Fitting an antibody to an ATP synthase subunit domain

The surface covered by this antibody Fv consists of beta strands and adjoining loops, where hydrophobic side chains lie among lysines, aspartates and exposed backbone groups. It belongs to an ATP synthase F1 complex delta/epsilon subunit N-terminal domain-containing protein from unclassified Candidatus Rokubacteria. All structures and binding outcomes described here are computed, not measured.

Target sequence: MTGIFKVSIFDQGRKLYDAVASQVTLPGVEGELAVLDFHGPMISLLKAGRISVDGKYLPIRQGVALVDRNELLVLVER

Starting Fv: VH: EVKLLESGGGLVQPGGSQKLSCAASGFTFSDYAMSWVRQAPGKGLEWIGEIQASGSVRNYTPSLKDKFIISRDNAKNTLYLQMSKVRSEDTALYYCARTFKFSPDYWGQGTTLTVSS VL: DIVMTQAAFSNPVTLGTSASISCRSSKSLDDPDSGLALYWYLQKPGQSPQLLIYQVSKRASGVPDRFSSSGSGTDFTLRISRVEAEDVGVYYCAQGSFDSITFGGGTKLEIK

Folding the sequences together gives this model.
């Protein structure tokens, strides 16, 4: 049973997603990252690839992900 | 034990306005996107739109976006649907639904709006 | 802008046998750049809809394993093995994206 955490995804000032999710996968520059509930704090640069939010894909060209206090913030360029 | 209870339906004249409410309990309302879905008599389901957790993101079926306004009050655990300039084709059962993993996973019982001619 | 197409009625089925319900989308749901997925709902007579299947093939909590779903591209199928009287109702497919949900017209399952 996977817990949930808050997720916000922005594309150049427009919010694309604002709700809970149980798993997010990010195309980090050093490799694919999976974020679940209670993930430790991090900042990660994102390369071209796809974000997955609970199995739904969002293609991006680059971005930044921040995790803090059971919340994920993602800033992307599409 | 997710519970959603719609209210505010009833009889409305064409051209009128109506506001529907949905009271939520059994989950952290402010964490979830919420949807309105309607069903005309004898017809299928039609998604009206959604409002995401903070209320800053709203999405609508394109043909309905200028007619309906979805809002939420997270302090009162309540979802709203404001309808304007209603027409006879807006007669339907209106459902409130919680959205998780991009789908309505829990639904209320619905409230009926009847637009008399 | 995506249309989901279903026949209005299934062939009547005998209790205990299998039924299939088809759904076709106007746009491929396998497009890795669009992030589309397919869902199935059951609306029993006089009841609110209930989620059966999410993300093409995953059963929602409490849904019996005699319900299964498969498909790709534009063609999807819900299969019900060992149909029971409680399975009577209208089955809706739906697609979901980051900003929209679209339902099919519904397929009524009949027992005979």
């Amino acid at each position: 049973m996977t817990g949930i955490f808050k997720v916000s995804i922005f594309d150049q000032g427009r919010k694309l997603y604002d709700a809970v999710a149980s798993q997010v996968t990010l195309p980090g520059v050093e490799g694919e990252l999976a974020v679940l509930d209670f993930h430790g704090p991090m900042i990660s640069l994102l390369k071209a690839g796809r974000i997955s939010v609970d199995g739904k894909y969002l293609p991006i060209r680059q971005g930044v992900a921040l995790v803090d206090r059971n919340e994920l913030l993602v800033l992307v360029e599409r | 034990e997710v519970k959603l209870l719609e209210s505010g339906g009833g009889l409305v004249q064409p051209g009128g306005s109506q506001k529907l409410s949905c009271a939520a309990s059994g989950f952290t309302f402010s964490d979830y996107a919420m949807s309105w879905v309607r069903q005309a008599p004898g017809k299928g389901l039609e998604w009206i739109g959604e409002i995401q957790a903070s209320g800053s993101v709203r999405n609508y079926t394109p043909s309905l976006k200028d007619k309906f306004i979805i809002s939420r009050d997270n302090a009162k655990n309540t979802l709203y649907l404001q309808m304007s300039k209603v027409r006879s084709e807006d007669t339907a059962l209106y459902y409130c639904a919680r959205t998780f993993k991009f789908s309505p996973d829990y639904w209320g019982q619905g409230t009926t709006l009847t637009v008399s001619s | 802008d995506i249309v989901m197409t279903q026949a209005a009625f299934s062939n009547p089925v005998t209790l205990g046998t299998s039924a299939s319900i088809s759904c076709r989308s106007s746009k491929s749901l396998d497009d890795p750049d669009s992030g589309l997925a397919l869902y199935w709902y059951l609306q029993k007579p006089g009841q609110s809809p209930q989620l059966l299947i999410y993300q093409v093939s995953k059963r929602a909590s409490g849904v019996p394993d005699r319900f299964s779903s498969s498909g790709s591209g534009t063609d999807f199928t819900l299969r019900i093995s060992r149909v029971e009287a409680e399975d009577v109702g209208v089955y809706y497919c739906a697609q979901g994206s980051f900003d929209s949900i679209t339902f099919g017209g519904g397929t009524k399952l009949e027992i005979k």

Binder residues carry the label VH or VL, and unlabelled residues belong to the target. Numbering runs sequentially along each chain and follows no antibody convention. Each step alters the parent, the best design so far, and is judged against it.

Step 1 combines VH Y32M and VH F100Q, and the predicted effect is strongly negative. In the parent, VH Tyr32 rests against Val20, while VH Phe100 covers Ile4 and Val20. Without these rings, the Fv cannot be placed reliably on the target. Loss of hydrophobic cover is a likely cause, although neither replacement can be blamed separately. Both are discarded.

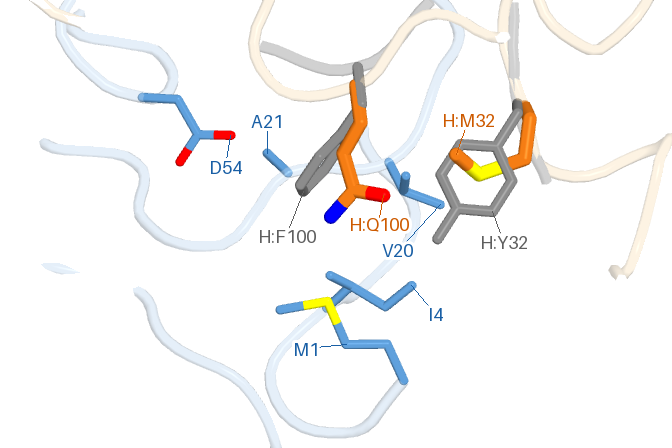
VH Y32M and VH F100Q near Ile4, Val20 and Ala21, with old side chains in gray, new ones in orange and target residues in blue. These views use one predicted model apiece and draw its polar contacts as dashes; the description keeps to bonds found in a majority of the models.

In step 2, VH F102I is expected to hurt. VH Phe102 lies against Tyr17, Val53 and Lys56, whereas isoleucine meets Asp54, Gly55 and Lys56. Its backbone gains a hydrogen bond to Lys56 as that of VL Gly96 loses one. Isoleucine branches close to the backbone, a shape that may fit poorly here. The parent stands.

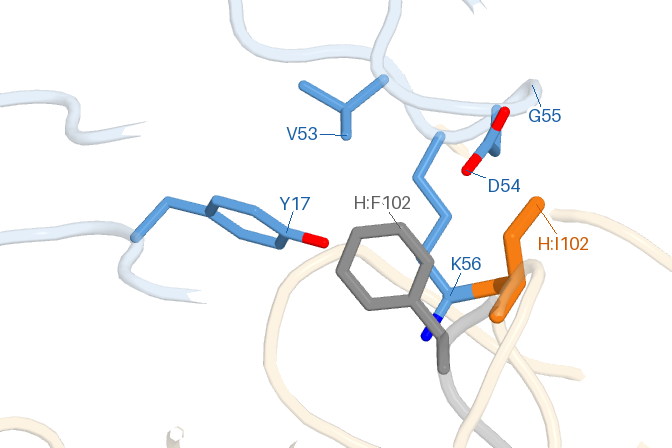
VH F102I with Tyr17, Val53, Asp54, Gly55 and Lys56.

Step 3, VH F102M, leaves predicted binding about the same. Flexible methionine preserves the ring's contacts, and the hydrogen bond to Lys56 again passes from VL Gly96 to the replaced residue's backbone. Extra packing appears elsewhere, at Ala19, Gly55 and Lys56, but brings no net advantage, so methionine is not adopted.

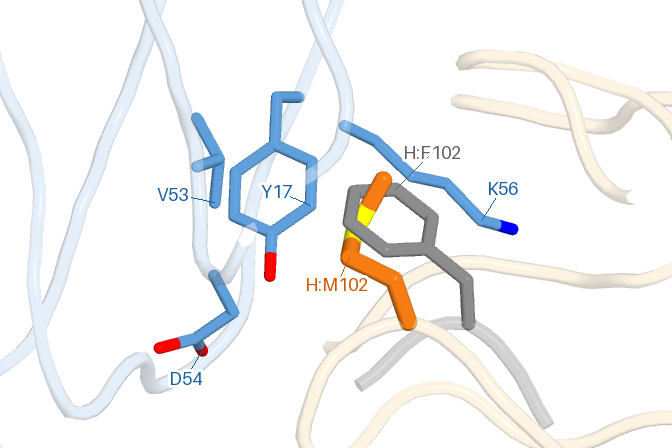
VH F102M with Tyr17, Val53, Asp54 and Lys56.

Step 4 makes VL A37S, with a neutral predicted effect. Alanine and serine both only graze Lys56, and the added hydroxyl finds no bonding partner on the target. The parent is unchanged.

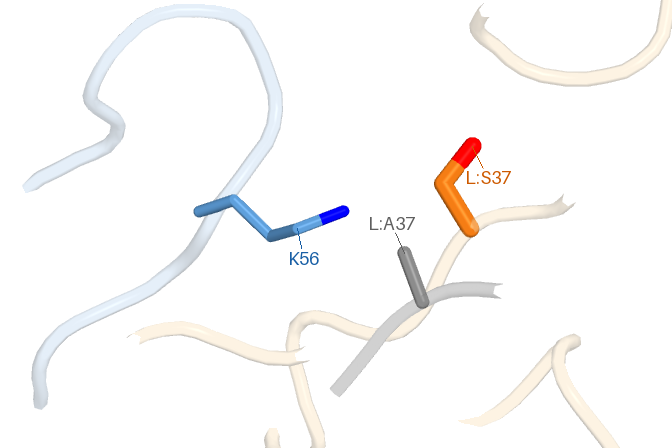
VL A37S beside Lys56.

With VH A53H, in step 5, the Fv is predicted to bind worse. VH Ala53 touches Asp18 and shares a backbone-to-backbone hydrogen bond with it. Histidine retains these interactions, adds another hydrogen bond to Asp18, and reaches Lys6 and Ala19. The added contacts may come at the cost of crowding where the backbones meet. Alanine stays.

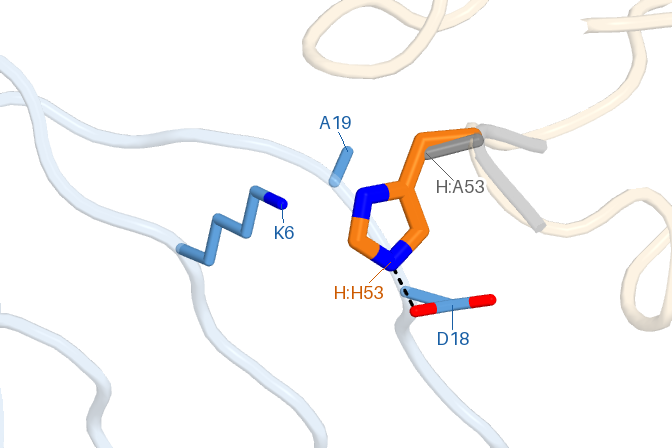
VH A53H with Lys6, Asp18 and Ala19.

Step 6, VL D33H, is expected to make little difference and is set aside. Aspartate brushes Arg50 and Pro59, and histidine brushes Arg50 and Tyr57. At this rim position the negative charge seems to contribute little, despite the nearby arginine.

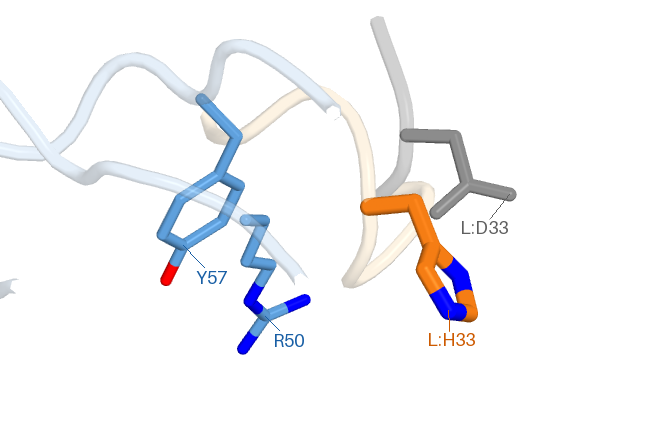
VL D33H near Arg50 and Tyr57, with the old binder superimposed on the new pose.

In step 7, VH V57I has no clear predicted effect. Valine contacts Lys15, and the longer isoleucine extends along the strand to Leu16 and Tyr17. Touching more of the target does not by itself improve a design, and valine remains.

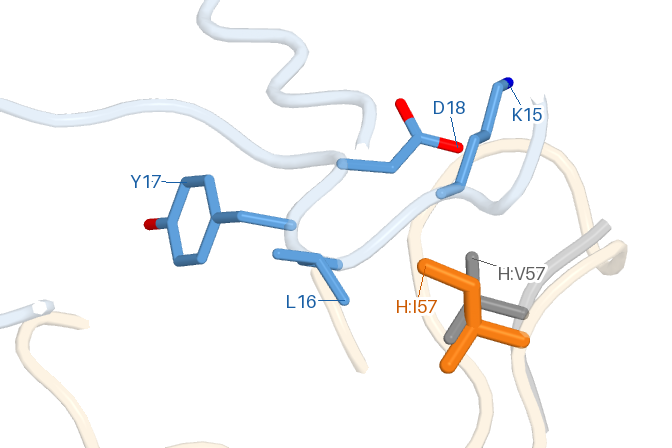
VH V57I alongside Lys15, Leu16, Tyr17 and Asp18.

Step 8 introduces VH Q52M, which is expected to help. Glutamine lies against Tyr17 and Asp18 and hydrogen-bonds to the Asp18 backbone. Methionine keeps the packing and gives up the bond. An amide must shed water to enter an interface, and its hydrogen bond may not repay that cost, so a nonpolar side chain plausibly suits the Tyr17 ring better. This variant becomes the parent.

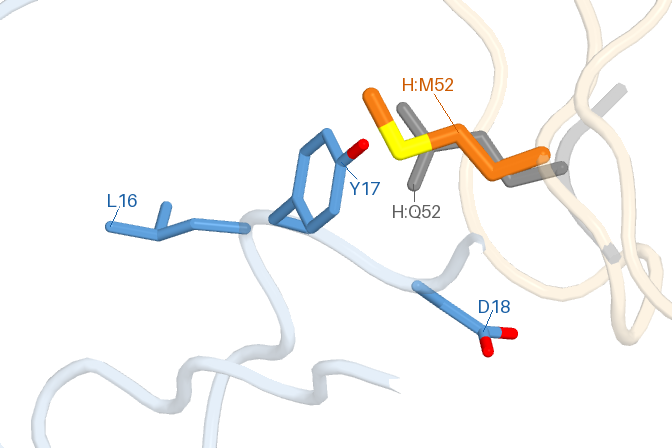
VH Q52M with Leu16, Tyr17 and Asp18.

For VL Y39R, in step 9, the predicted effect is neutral. Tyrosine hydrogen-bonds to Lys56, whereas arginine puts a positive charge beside that lysine. A new backbone hydrogen bond between VL Leu36 and Gly55 may offset the repulsion. The replacement is not kept.

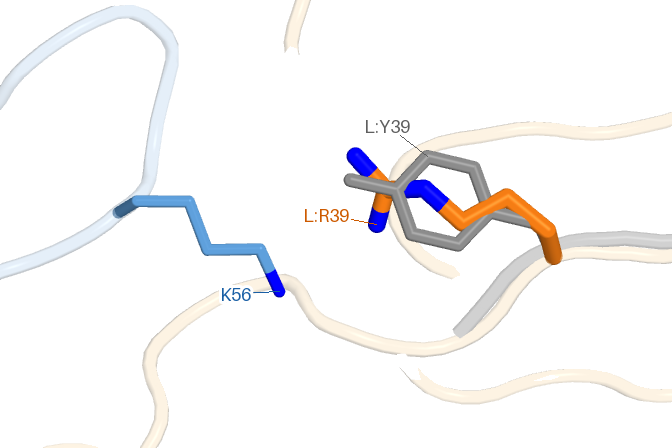
VL Y39R beside Lys56.

Step 10 tries VH A53V, and the predicted effect is negative. Valine maintains alanine's backbone bond and packing with Asp18 and adds contact with Ala19. Since chemically different histidine also fares worse, size is the likely difficulty. The parent keeps alanine.

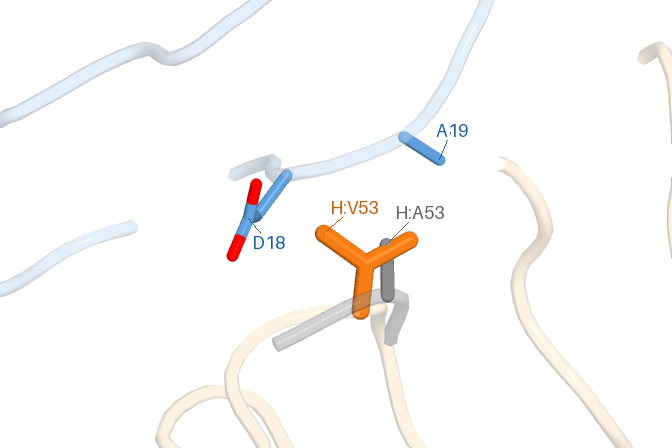
VH A53V with Asp18 and Ala19.

Step 11 pairs VH Y32F with VL A37S, and the Fv is predicted to bind better. VH Phe32 rests on Val20 as tyrosine does, VL Ser37 still only skims Lys56, and the backbone of VL Gly35 gains a hydrogen bond to Lys56. The neutral result of step 4 hints that removing the hydroxyl near hydrophobic Val20 matters, but VH Y32F is not tested alone and the parent has since changed. The gain therefore belongs to the pair, and both are carried forward.

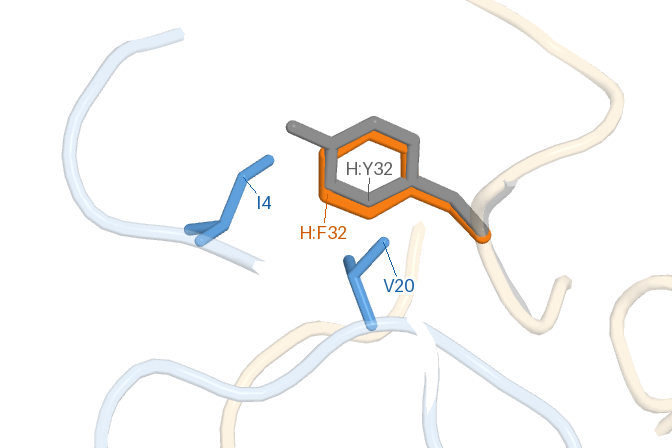
VH Y32F with Ile4 and Val20.

In step 12, VH F102G has a positive predicted effect. The ring's packing against Tyr17, Val53 and Lys56 disappears, and the backbones of VH Gly102 and VL Ser97 now hydrogen-bond to Lys56. VH Phe100 also reaches Ala21. Meanwhile, VL Gly35 and VL Tyr39 lose their bonds to Lys56, and VL Pro32 leaves Arg50. Glycine's own bond cannot be the whole explanation, because isoleucine and methionine form one too. Removing the side chain may let the neighbouring loops settle differently around the lysine, at least in this parent. Glycine is carried forward.

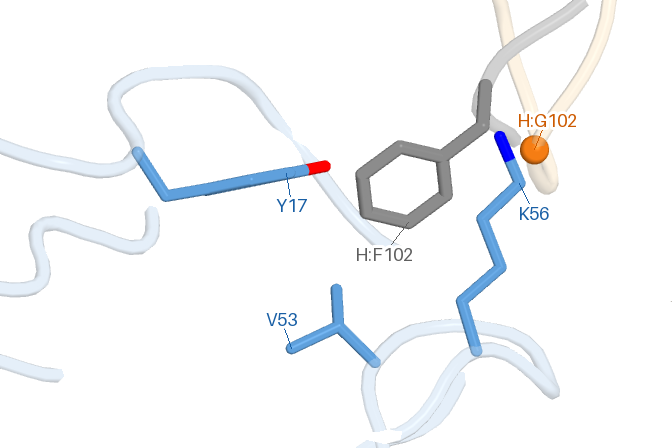
VH F102G with Tyr17, Val53 and Lys56.

Step 13, VL S34N, is expected neither to help nor to hurt. Serine has only glancing contact with Arg50 and Tyr57, and asparagine with Tyr57 alone, so little appears to be at stake. Serine stays.

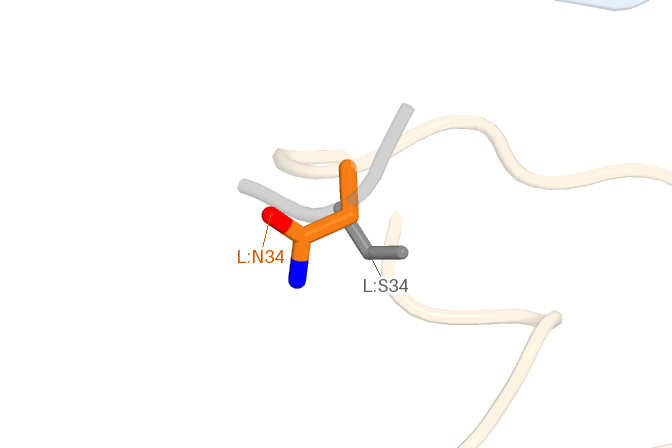
VL S34N, with no target residue close enough to be drawn.

Predicted binding holds steady with VL L36V in step 14. Both leucine and the shorter valine scarcely reach Gly55, which suggests that neither supports the interface. The parent is retained.

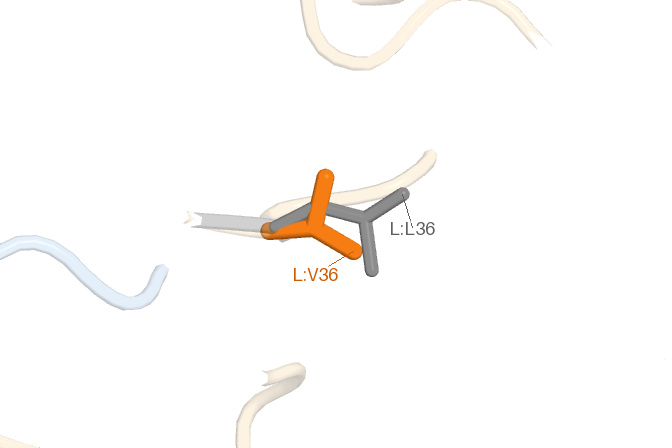
VL L36V, with no target residue near enough to show.

Step 15 makes VH D31F, and the Fv is predicted to bind about as well as the parent. Aspartate's salt bridge with Lys6 is lost, while the packing and backbone hydrogen bond with Val20 survive. Elsewhere, VH Ser56 gains a hydrogen bond to Lys15 and VH Lys101 meets Ser22. These may compensate, or the salt bridge may be worth little. Aspartate remains.

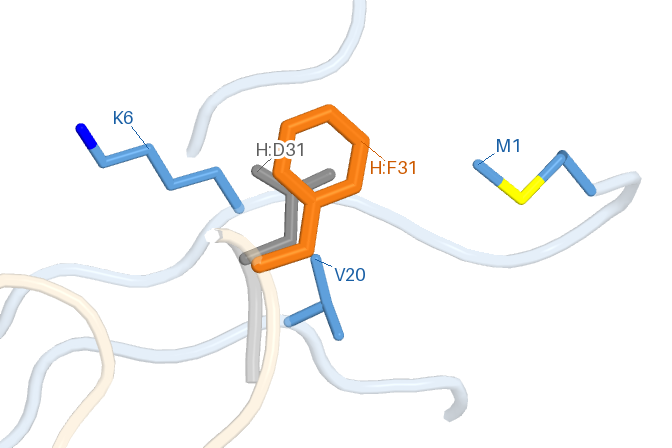
VH D31F with Met1, Lys6 and Val20.

In step 16, VH V57F is expected to hurt and is rejected. In this parent valine touches Lys15 and Leu16, and so does phenylalanine, so the contacts do not explain the loss. Given the earlier tolerance of isoleucine, the ring may simply be too bulky.

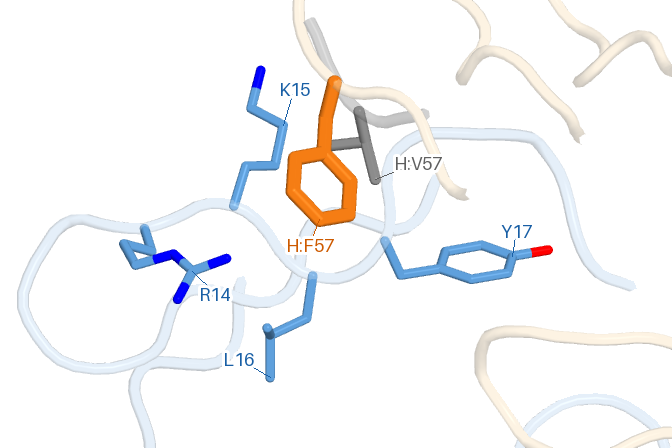
VH V57F with Arg14, Lys15, Leu16 and Tyr17.

The best design is the product of step 12, carrying VH Y32F, VH Q52M, VH F102G and VL A37S. It is predicted to bind far better than the starting Fv, and its interface is modelled with confidence.

Final Fv: VH: EVKLLESGGGLVQPGGSQKLSCAASGFTFSDFAMSWVRQAPGKGLEWIGEIMASGSVRNYTPSLKDKFIISRDNAKNTLYLQMSKVRSEDTALYYCARTFKGSPDYWGQGTTLTVSS VL: DIVMTQAAFSNPVTLGTSASISCRSSKSLDDPDSGLSLYWYLQKPGQSPQLLIYQVSKRASGVPDRFSSSGSGTDFTLRISRVEAEDVGVYYCAQGSFDSITFGGGTKLEIK

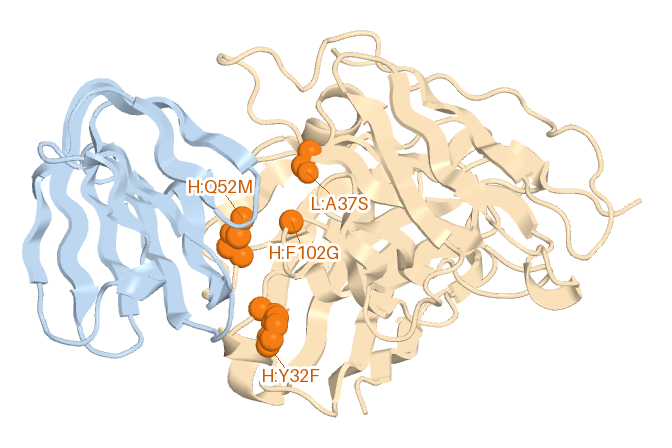
The whole final complex, with the target in pale blue, the binder in pale orange and side chains that differ from the start as orange spheres.

Against this target, the predictions favor hydrophobic packing framed by backbone hydrogen bonds. Aromatic rings at VH 32 and VH 100 cover the patch formed by Ile4, Val20 and Ala21, and nonpolar methionine at VH 52 lies against Tyr17. VL Phe98, which is never varied, spans Ile9, Leu16, Tyr17, Val53, Lys56 and Leu58. The backbones of VH 31, VH 53 and VH 54 engage Val20 and Asp18, while glycine at VH 102 joins VL Ser97 in offering backbone partners to Lys56.

The predictions also favor small alanine at VH 53 and a modest aliphatic side chain at VH 57. They argue against removing the rings at VH 32 and VH 100 together, enlarging VH 53, placing phenylalanine at VH 57 or placing isoleucine at VH 102. The single replacements tried along the VL rim offer little, and extra contacts appear worthwhile only where the side chain fits the space available.